Q: The target is a Peptidase M15A C-terminal domain-containing protein from Actinomycetota.

Target sequence: MINIYPGGRDDIAKDKVDVRVLATISYLRETFGQVTVSCLISGHRLYARPGVVSAHIYGHAVDIAGLGNTSITGHQQPGGLTEAAVRDILLLPGEVMPKQVISLLGLGGPSFPLANHYDHIHIGW

Starting nanobody, numbered sequentially: QVQLVESGGGSAQPGGSLRLSCAVSGSISSIHTVGWFRQAPGKQRELVARIKRRNNIINYADSVKGRFTISRDNGWNTVYLQSNSLKPEDSAVYYCNVLTRDRTTRKWDSYWGQGTQVTVSS

Backbone model:
Amino acid sequence: MINIYPGGRDDIAKDKVDVRVLATISYLRETFGQVTVSCLISGHRLYARPGVVSAHIYGHAVDIAGLGNTSITGHQQPGGLTEAAVRDILLLPGEVMPKQVISLLGLGGPSFPLANHYDHIHIGW
Amino acid sequence: QVQLVESGGGSAQPGGSLRLSCAVSGSISSIHTVGWFRQAPGKQRELVARIKRRNNIINYADSVKGRFTISRDNGWNTVYLQSNSLKPEDSAVYYCNVLTRDRTTRKWDSYWGQGTQVTVSS
């Protein structure tokens, strides 16, 4: 099951979401079961930071707030759920490999920590 | 709930071998991934190897590829780390870790053992 807010379902139905984003969501669903998407395109602000347009606006990012019946909030400890998910993402083939995998963990490559990512994993291309 | 007990640590000379064991008890059917982590003094705990129960997919840290082998018994009651060609850089406390998904609530949790010391002398 993939839990997506109404705007995000609409974004997918209108073919606005990059195939790599969709493939990654499906990949996580296969491994962890239910996936909760808290952000795709609709509802996101234009800028990620001053002068930088968010990858979400281009359909090149997704925020994952939950995996299986478990919130990312409070589950970013080493050896835990979020680490397992990020490591699985970092094993994706080069054609699908994200440019950013942002959480509270810094596992190398595209994986780096930002404190305001306590409640989701941001995956961007 | 899952309980983990590591064993098999100790001292080795460079180029030597040790076999680490992780005895797993409790809700075996809830196991999703079993991993070996290690922590050297002053360093962050790092993944060494992991194995997924569903499909037996194994991943190794680059620093141990070709030297270490993770395996398990058929029942997932014991998971092993065969550590060959040991180097002084492999000296650390080694921890077993289990990521579980409860079959009823579908909640994810993780568990750690107390660790076993591996010391590779120069």
């Amino acid at each position: 099951m993939i839990n997506i807010y109404p705007g995000g379902r609409d974004d997918i139905a209108k073919d606005k979401v990059d195939v790599r984003v969709l493939a990654t969501i499906s990949y996580l669903r296969e491994t962890f079961g239910q996936v909760t998407v808290s952000c795709l395109i609709s509802g996101h602000r234009l800028y990620a930071r001053p002068g930088v347009v968010s990858a979400h606006i281009y359909g090149h990012a997704v925020d994952i707030a939950g995996l299986g019946n478990t919130s990312i909030t409070g589950h970013q400890q080493p050896g835990g759920l979020t680490e397992a998910a990020v490591r699985d993402i970092l094993l994706l083939p080069g054609e699908v490999m994200p440019k950013q995998v942002i959480s509270l963990l810094g596992l190398g490559g595209p994986s780096f920590p930002l404190a305001n990512h306590y409640d989701h994993i941001h995956i961007g291309w | 709930q899952v309980q983990l007990v590591e064993s098999g640590g100790g001292s080795a000379q460079p180029g030597g071998s040790l076999r680490l064991s992780c005895a797993v008890s409790g809700s075996i059917s809830s196991i999703h991934t079993v991993g070996w982590f290690r922590q050297a003094p002053g360093k962050q705990r790092e993944l060494v190897a992991r194995i997924k129960r569903r499909n037996n997919i194994i991943n190794y840290a680059d620093s141990v590829k070709g030297r270490f082998t993770i395996s398990r018994d058929n029942g997932w009651n014991t998971v092993y780390l065969q550590s060959n060609s040991l180097k002084p850089e492999d000296s650390a406390v080694y921890y077993c870790n289990v990521l579980t998904r409860d079959r009823t609530t579908r909640k994810w949790d993780s568990y750690w053992g107390q660790g076993t010391q591996v010391t590779v002398s120069s």

A: All structures here are modeled, so every effect on binding is a prediction rather than a measurement.

Q: What do p.Arg101Gln and p.Ser110Asn do in the binder's CDR3?

A: They are predicted to diminish binding sharply. Arg101 only grazes target Phe32, Gly33 and Gly68, and Ser110 skims target Gly79 and Gly80. The variant has no reliable pose, which such light contacts do not explain.

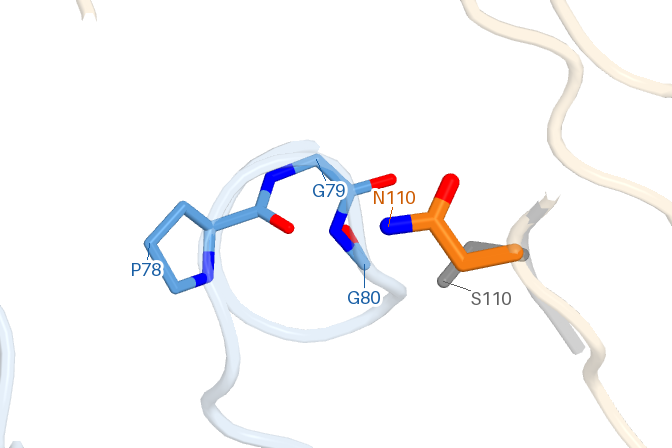
p.Ser110Asn overlaid on the earlier pose near target Pro78, Gly79 and Gly80, with the old side chain gray, the new orange and target residues blue. Dashes in these pictures mark polar contacts in a single prediction; some don't hold up in repeat predictions, and the text doesn't count them.

Q: What about p.His32Tyr in CDR1 with p.Asn59Leu in CDR2?

A: Predicted affinity increases, and this becomes the template. His32 hardly reaches target Thr31, whereas the longer tyrosine rests against target Thr31 and Phe32 and hydrogen-bonds to Asp88. Leu59 trades a faint touch on target Leu91 for packing against Arg87. Either substitution could contribute.

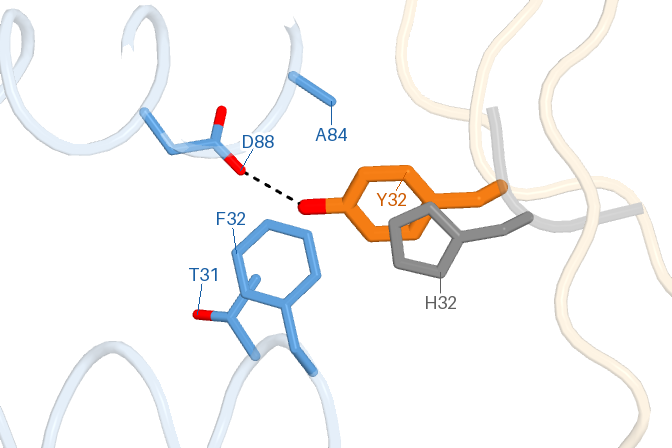
p.His32Tyr beside target Thr31, Phe32 and Asp88.

Q: And p.Tyr32His with p.Asn97Ala in CDR3?

A: Predicted affinity decreases steeply, with no dependable pose. The pair removes the tyrosine and an asparagine that packs against target Gly79 and hydrogen-bonds to its backbone, something alanine's methyl cannot do. Losing both anchors may be too much.

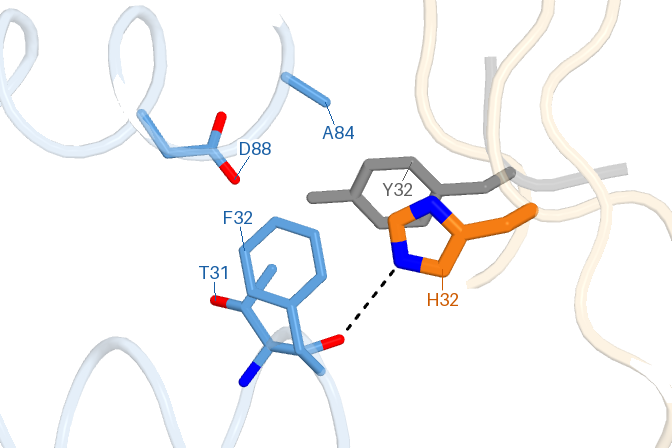
p.Tyr32His near target Thr31, Phe32 and Asp88.

Q: How do p.Leu99Met and p.Ser110Pro fare in CDR3?

A: They are predicted to diminish binding greatly, and the pose moves. Leu99 sits against target Gly80 and Leu81, but Met99 lies by target Tyr27 and Glu30, with Pro110 also against Glu30. Binder Asn97 loses target Gly79. Proline's rigid backbone may reshape the loop, though methionine could share the blame.

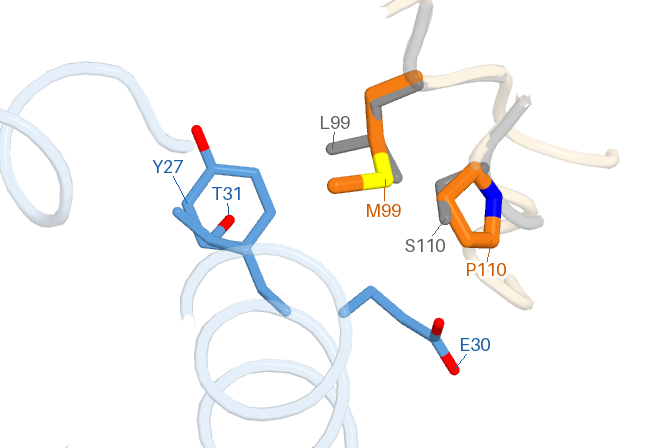
p.Leu99Met and p.Ser110Pro near target Tyr27, Glu30 and Thr31, with the old binder overlaid on the new pose.

Q: What follows from p.Arg50Glu in CDR2 and p.Arg106Leu in CDR3?

A: A large decrease in predicted affinity. Arg50 forms a salt bridge with target Asp88, while glutamate, probably repelled by that acid, merely brushes target Arg87. Leu106 keeps the backbone pairing with target Asn69 and packs there, but cannot make arginine's hydrogen bond to target Gln34.

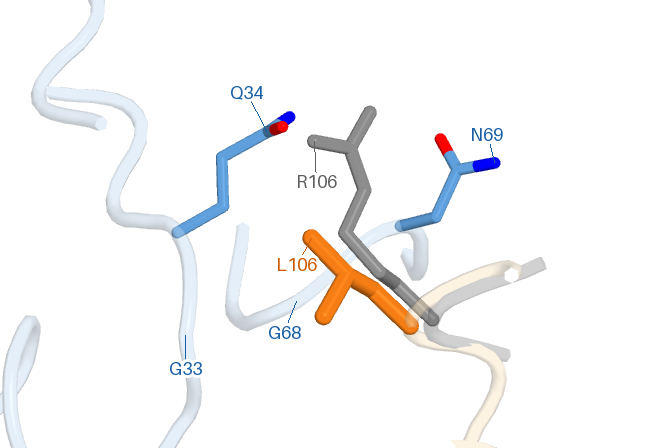
p.Arg106Leu beside target Gln34, Gly68 and Asn69.

Q: The next round pairs p.Thr33Gln in CDR1 with p.Leu59Asn. What happens?

A: This is predicted to boost binding, and both are carried forward. Gln33 just reaches target Ala84, where threonine has no lasting contact, and Asn59 gives up packing against target Arg87. Binder Trp108 and Ser110 gain hydrogen bonds to the backbone of target Phe32 and Gly79, respectively, but other bonds to Gly79 and Asn69 disappear. These exchanges leave the gain unexplained.

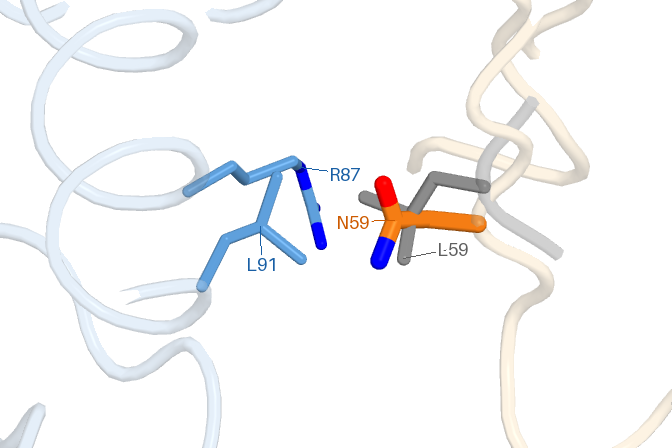
p.Leu59Asn near target Arg87 and Leu91.

Q: What of p.Asn97His and p.Trp108Arg in CDR3?

A: Predicted affinity decreases drastically, and no credible pose emerges. Asn97 lies against target Gly79, and Trp108 against target Phe32 and Leu81. Charged arginine likely suits that hydrophobic patch poorly, although histidine's bulk may also matter.

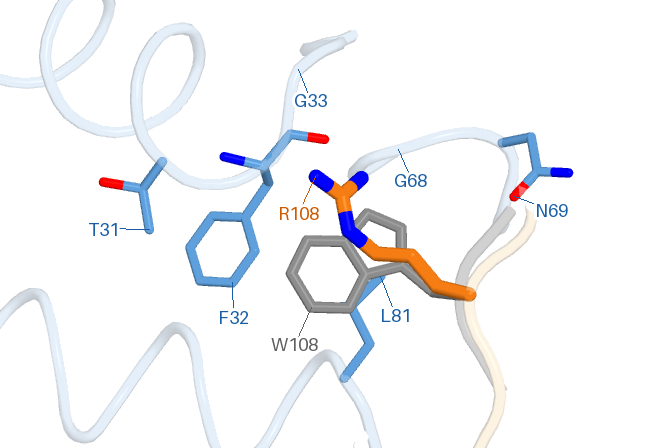
p.Trp108Arg overlaid on the earlier pose near target Phe32, Gly68 and Leu81.

Q: And p.Tyr32Trp with p.Arg101Ser?

A: Predicted affinity is essentially unchanged, so the template stays. Tryptophan keeps the packing against target Thr31 and Phe32 without the hydrogen bond to Asp88, and Ser101 drops arginine's glancing contacts. Neither that bond nor Arg101 appears indispensable, though hydrogen bonds regained along CDR3 may compensate.

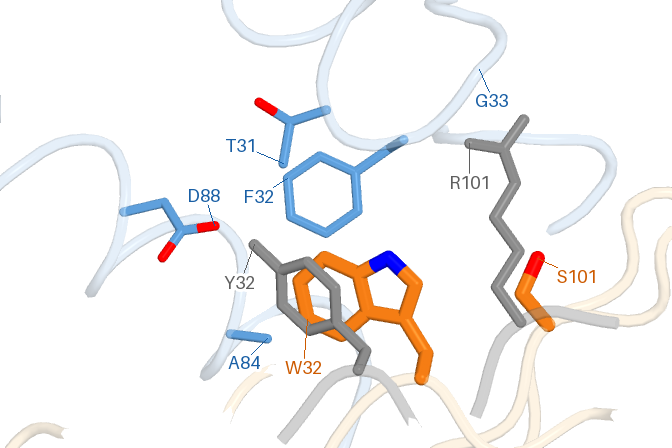
p.Tyr32Trp and p.Arg101Ser near target Thr31, Phe32 and Asp88.

Q: What do p.Lys52Gln and p.Asn59Leu do in CDR2?

A: They are predicted to diminish binding. Lysine's salt bridge with target Asp88 becomes a neutral hydrogen bond, while Leu59 again packs against target Arg87. The lost charge is a plausible cause, but leucine may contribute, since an earlier gain accompanies its removal.

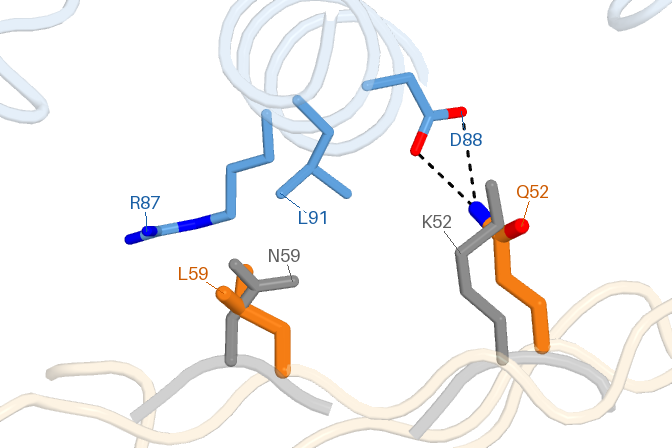
p.Lys52Gln and p.Asn59Leu beside target Arg87, Asp88 and Leu91.

Q: How about p.Leu99His with p.Lys107Ser in CDR3?

A: Predicted affinity decreases markedly, leaving no trustworthy pose. Leu99 nestles against target Leu81, while Lys107 scarcely meets target Asn69. Polar histidine may spoil the fit between the leucines.

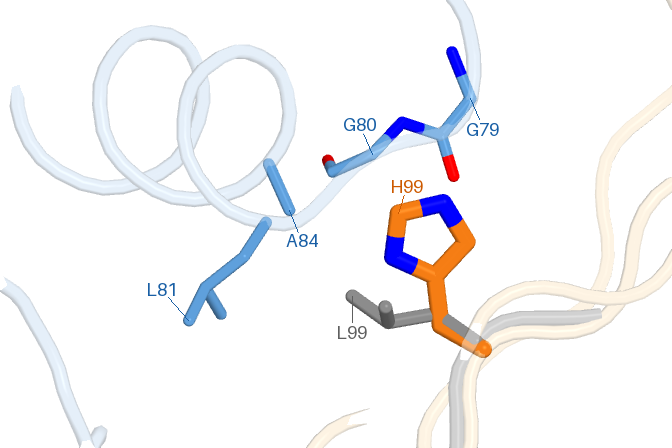
p.Leu99His overlaid on the earlier pose near target Gly79, Gly80 and Leu81.

Q: What comes of p.Tyr32Phe with p.Arg101Leu?

A: The pair is predicted to diminish binding severely, and the pose is uncertain. Phenylalanine lacks the hydroxyl that bonds to target Asp88, but the tryptophan variant manages without that bond. A hydrophobic residue at binder position 101, near target Thr31 to Gly33, could be responsible instead.

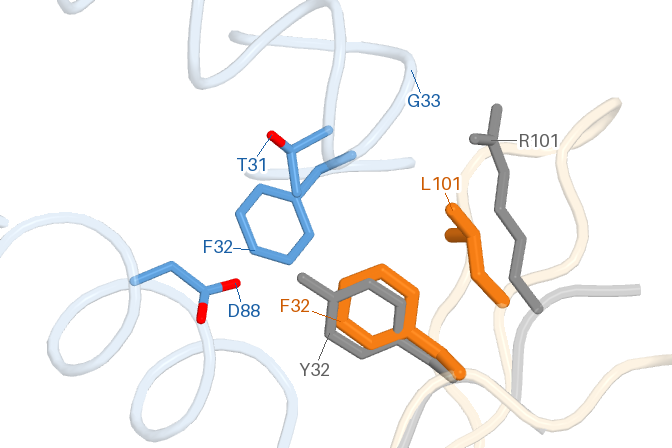
p.Tyr32Phe and p.Arg101Leu overlaid on the earlier pose near target Thr31, Phe32 and Asp88.

Q: And p.Tyr32Leu with p.Arg101Phe?

A: Predicted affinity decreases heavily, again without a convincing pose. The ring against target Thr31 and Phe32 is gone, and another hydrophobic residue replaces Arg101. Their effects cannot be separated.

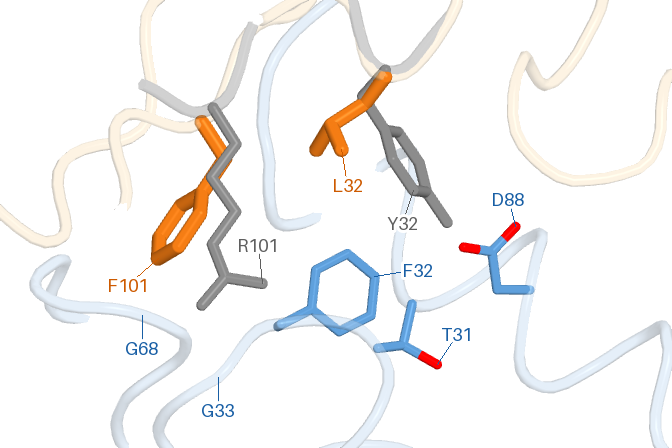
p.Tyr32Leu and p.Arg101Phe overlaid on the earlier pose near target Thr31, Phe32 and Asp88.

Q: What happens with p.Tyr32His and p.Asn97His?

A: Predicted affinity decreases substantially. His32 only skims target Thr31 and Phe32 and misses Asp88. His97 packs against target Gly79 and hydrogen-bonds to its backbone, yet binder Leu99 loses target Leu81. Histidine may be too short at the first site or too bulky at the second.

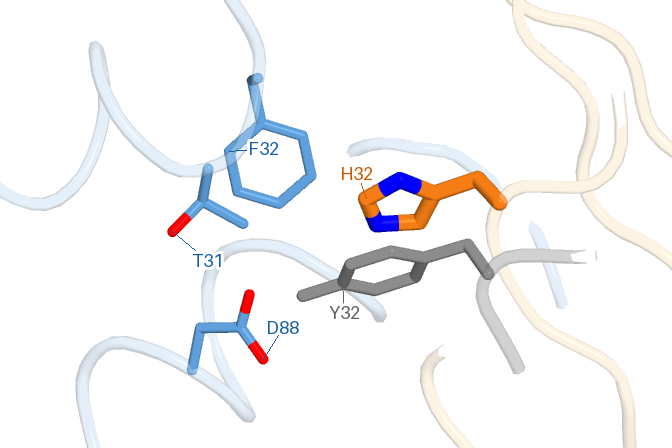
p.Tyr32His beside target Thr31, Phe32 and Asp88.

Q: What do p.Thr104Ser and p.Trp108Tyr do in CDR3?

A: They are predicted to boost binding and join the template. Neither residue at 104 holds a steady contact. Tyr108 keeps tryptophan's contacts with target Phe32 and Leu81, adds packing against Leu67 and Gly68, and makes a backbone hydrogen bond to Thr70. Binder Arg54 also bonds to target Glu30's backbone. The smaller ring may fit better, though serine could influence the loop.

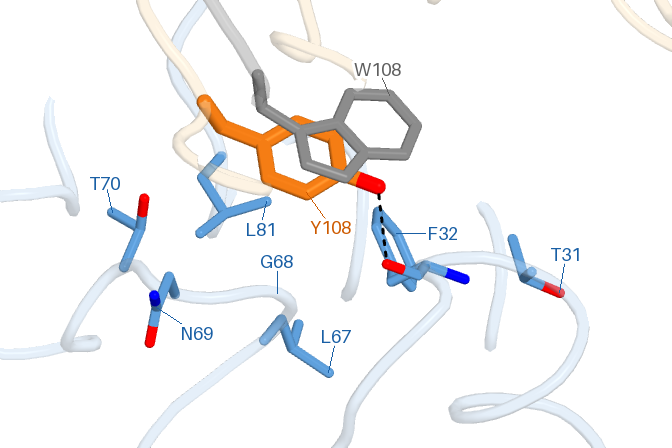
p.Trp108Tyr among target Phe32, Leu67, Gly68, Thr70 and Leu81.

Q: And p.Lys52His with p.Thr105Leu in CDR3?

A: Predicted affinity decreases. Mostly neutral histidine replaces lysine's packing and salt bridge at target Asp88 with a hydrogen bond, while Leu105 keeps threonine's backbone bond to target Asn69. As with glutamine at 52, lost charge is a likely explanation.

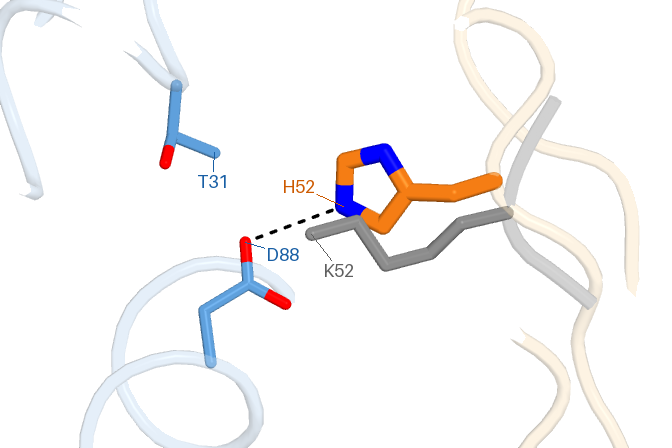
p.Lys52His near target Thr31 and Asp88.

Q: Which design comes out best?

A: The template carrying p.His32Tyr, p.Thr33Gln, p.Thr104Ser and p.Trp108Tyr. Its modeled interface is confident, and its predicted affinity is far above the starting design's.

Final sequence: QVQLVESGGGSAQPGGSLRLSCAVSGSISSIYQVGWFRQAPGKQRELVARIKRRNNIINYADSVKGRFTISRDNGWNTVYLQSNSLKPEDSAVYYCNVLTRDRSTRKYDSYWGQGTQVTVSS

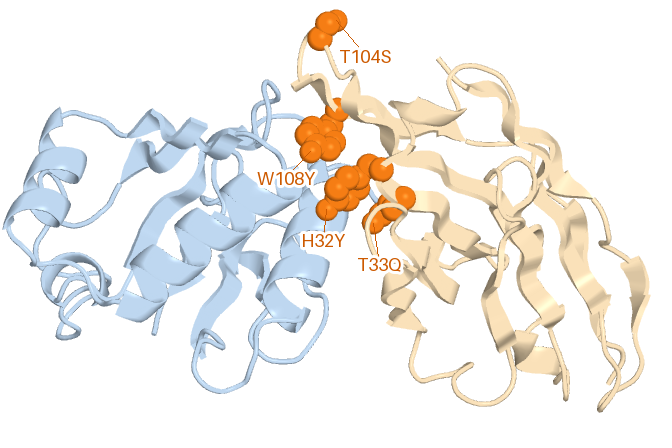
The final complex, with the target pale blue, the binder pale orange and side chains differing from the start as orange spheres.

Q: What does this target want from a binder?

A: The predictions favor positive charges at binder positions 50 and 52 for target Asp88, and at 54 for Glu30. They favor large aromatics around target Phe32: tyrosine or tryptophan at 32, and preferably tyrosine at 108. Binder Leu99 supplies hydrophobic packing against target Leu81, while the small polar Asn97 and Ser110 meet target Gly79, supported by framework Phe37 and Trp112. Binder positions 105 and 106 hold target Asn69 through their backbones.

Since the substitutions come in pairs, the cautions are tentative. The predictions disfavor an acid at binder position 50, neutral residues at 52, histidine at 32, arginine at 108, hydrophobic residues at 101, and the replacements tried at 97, 99 and 110.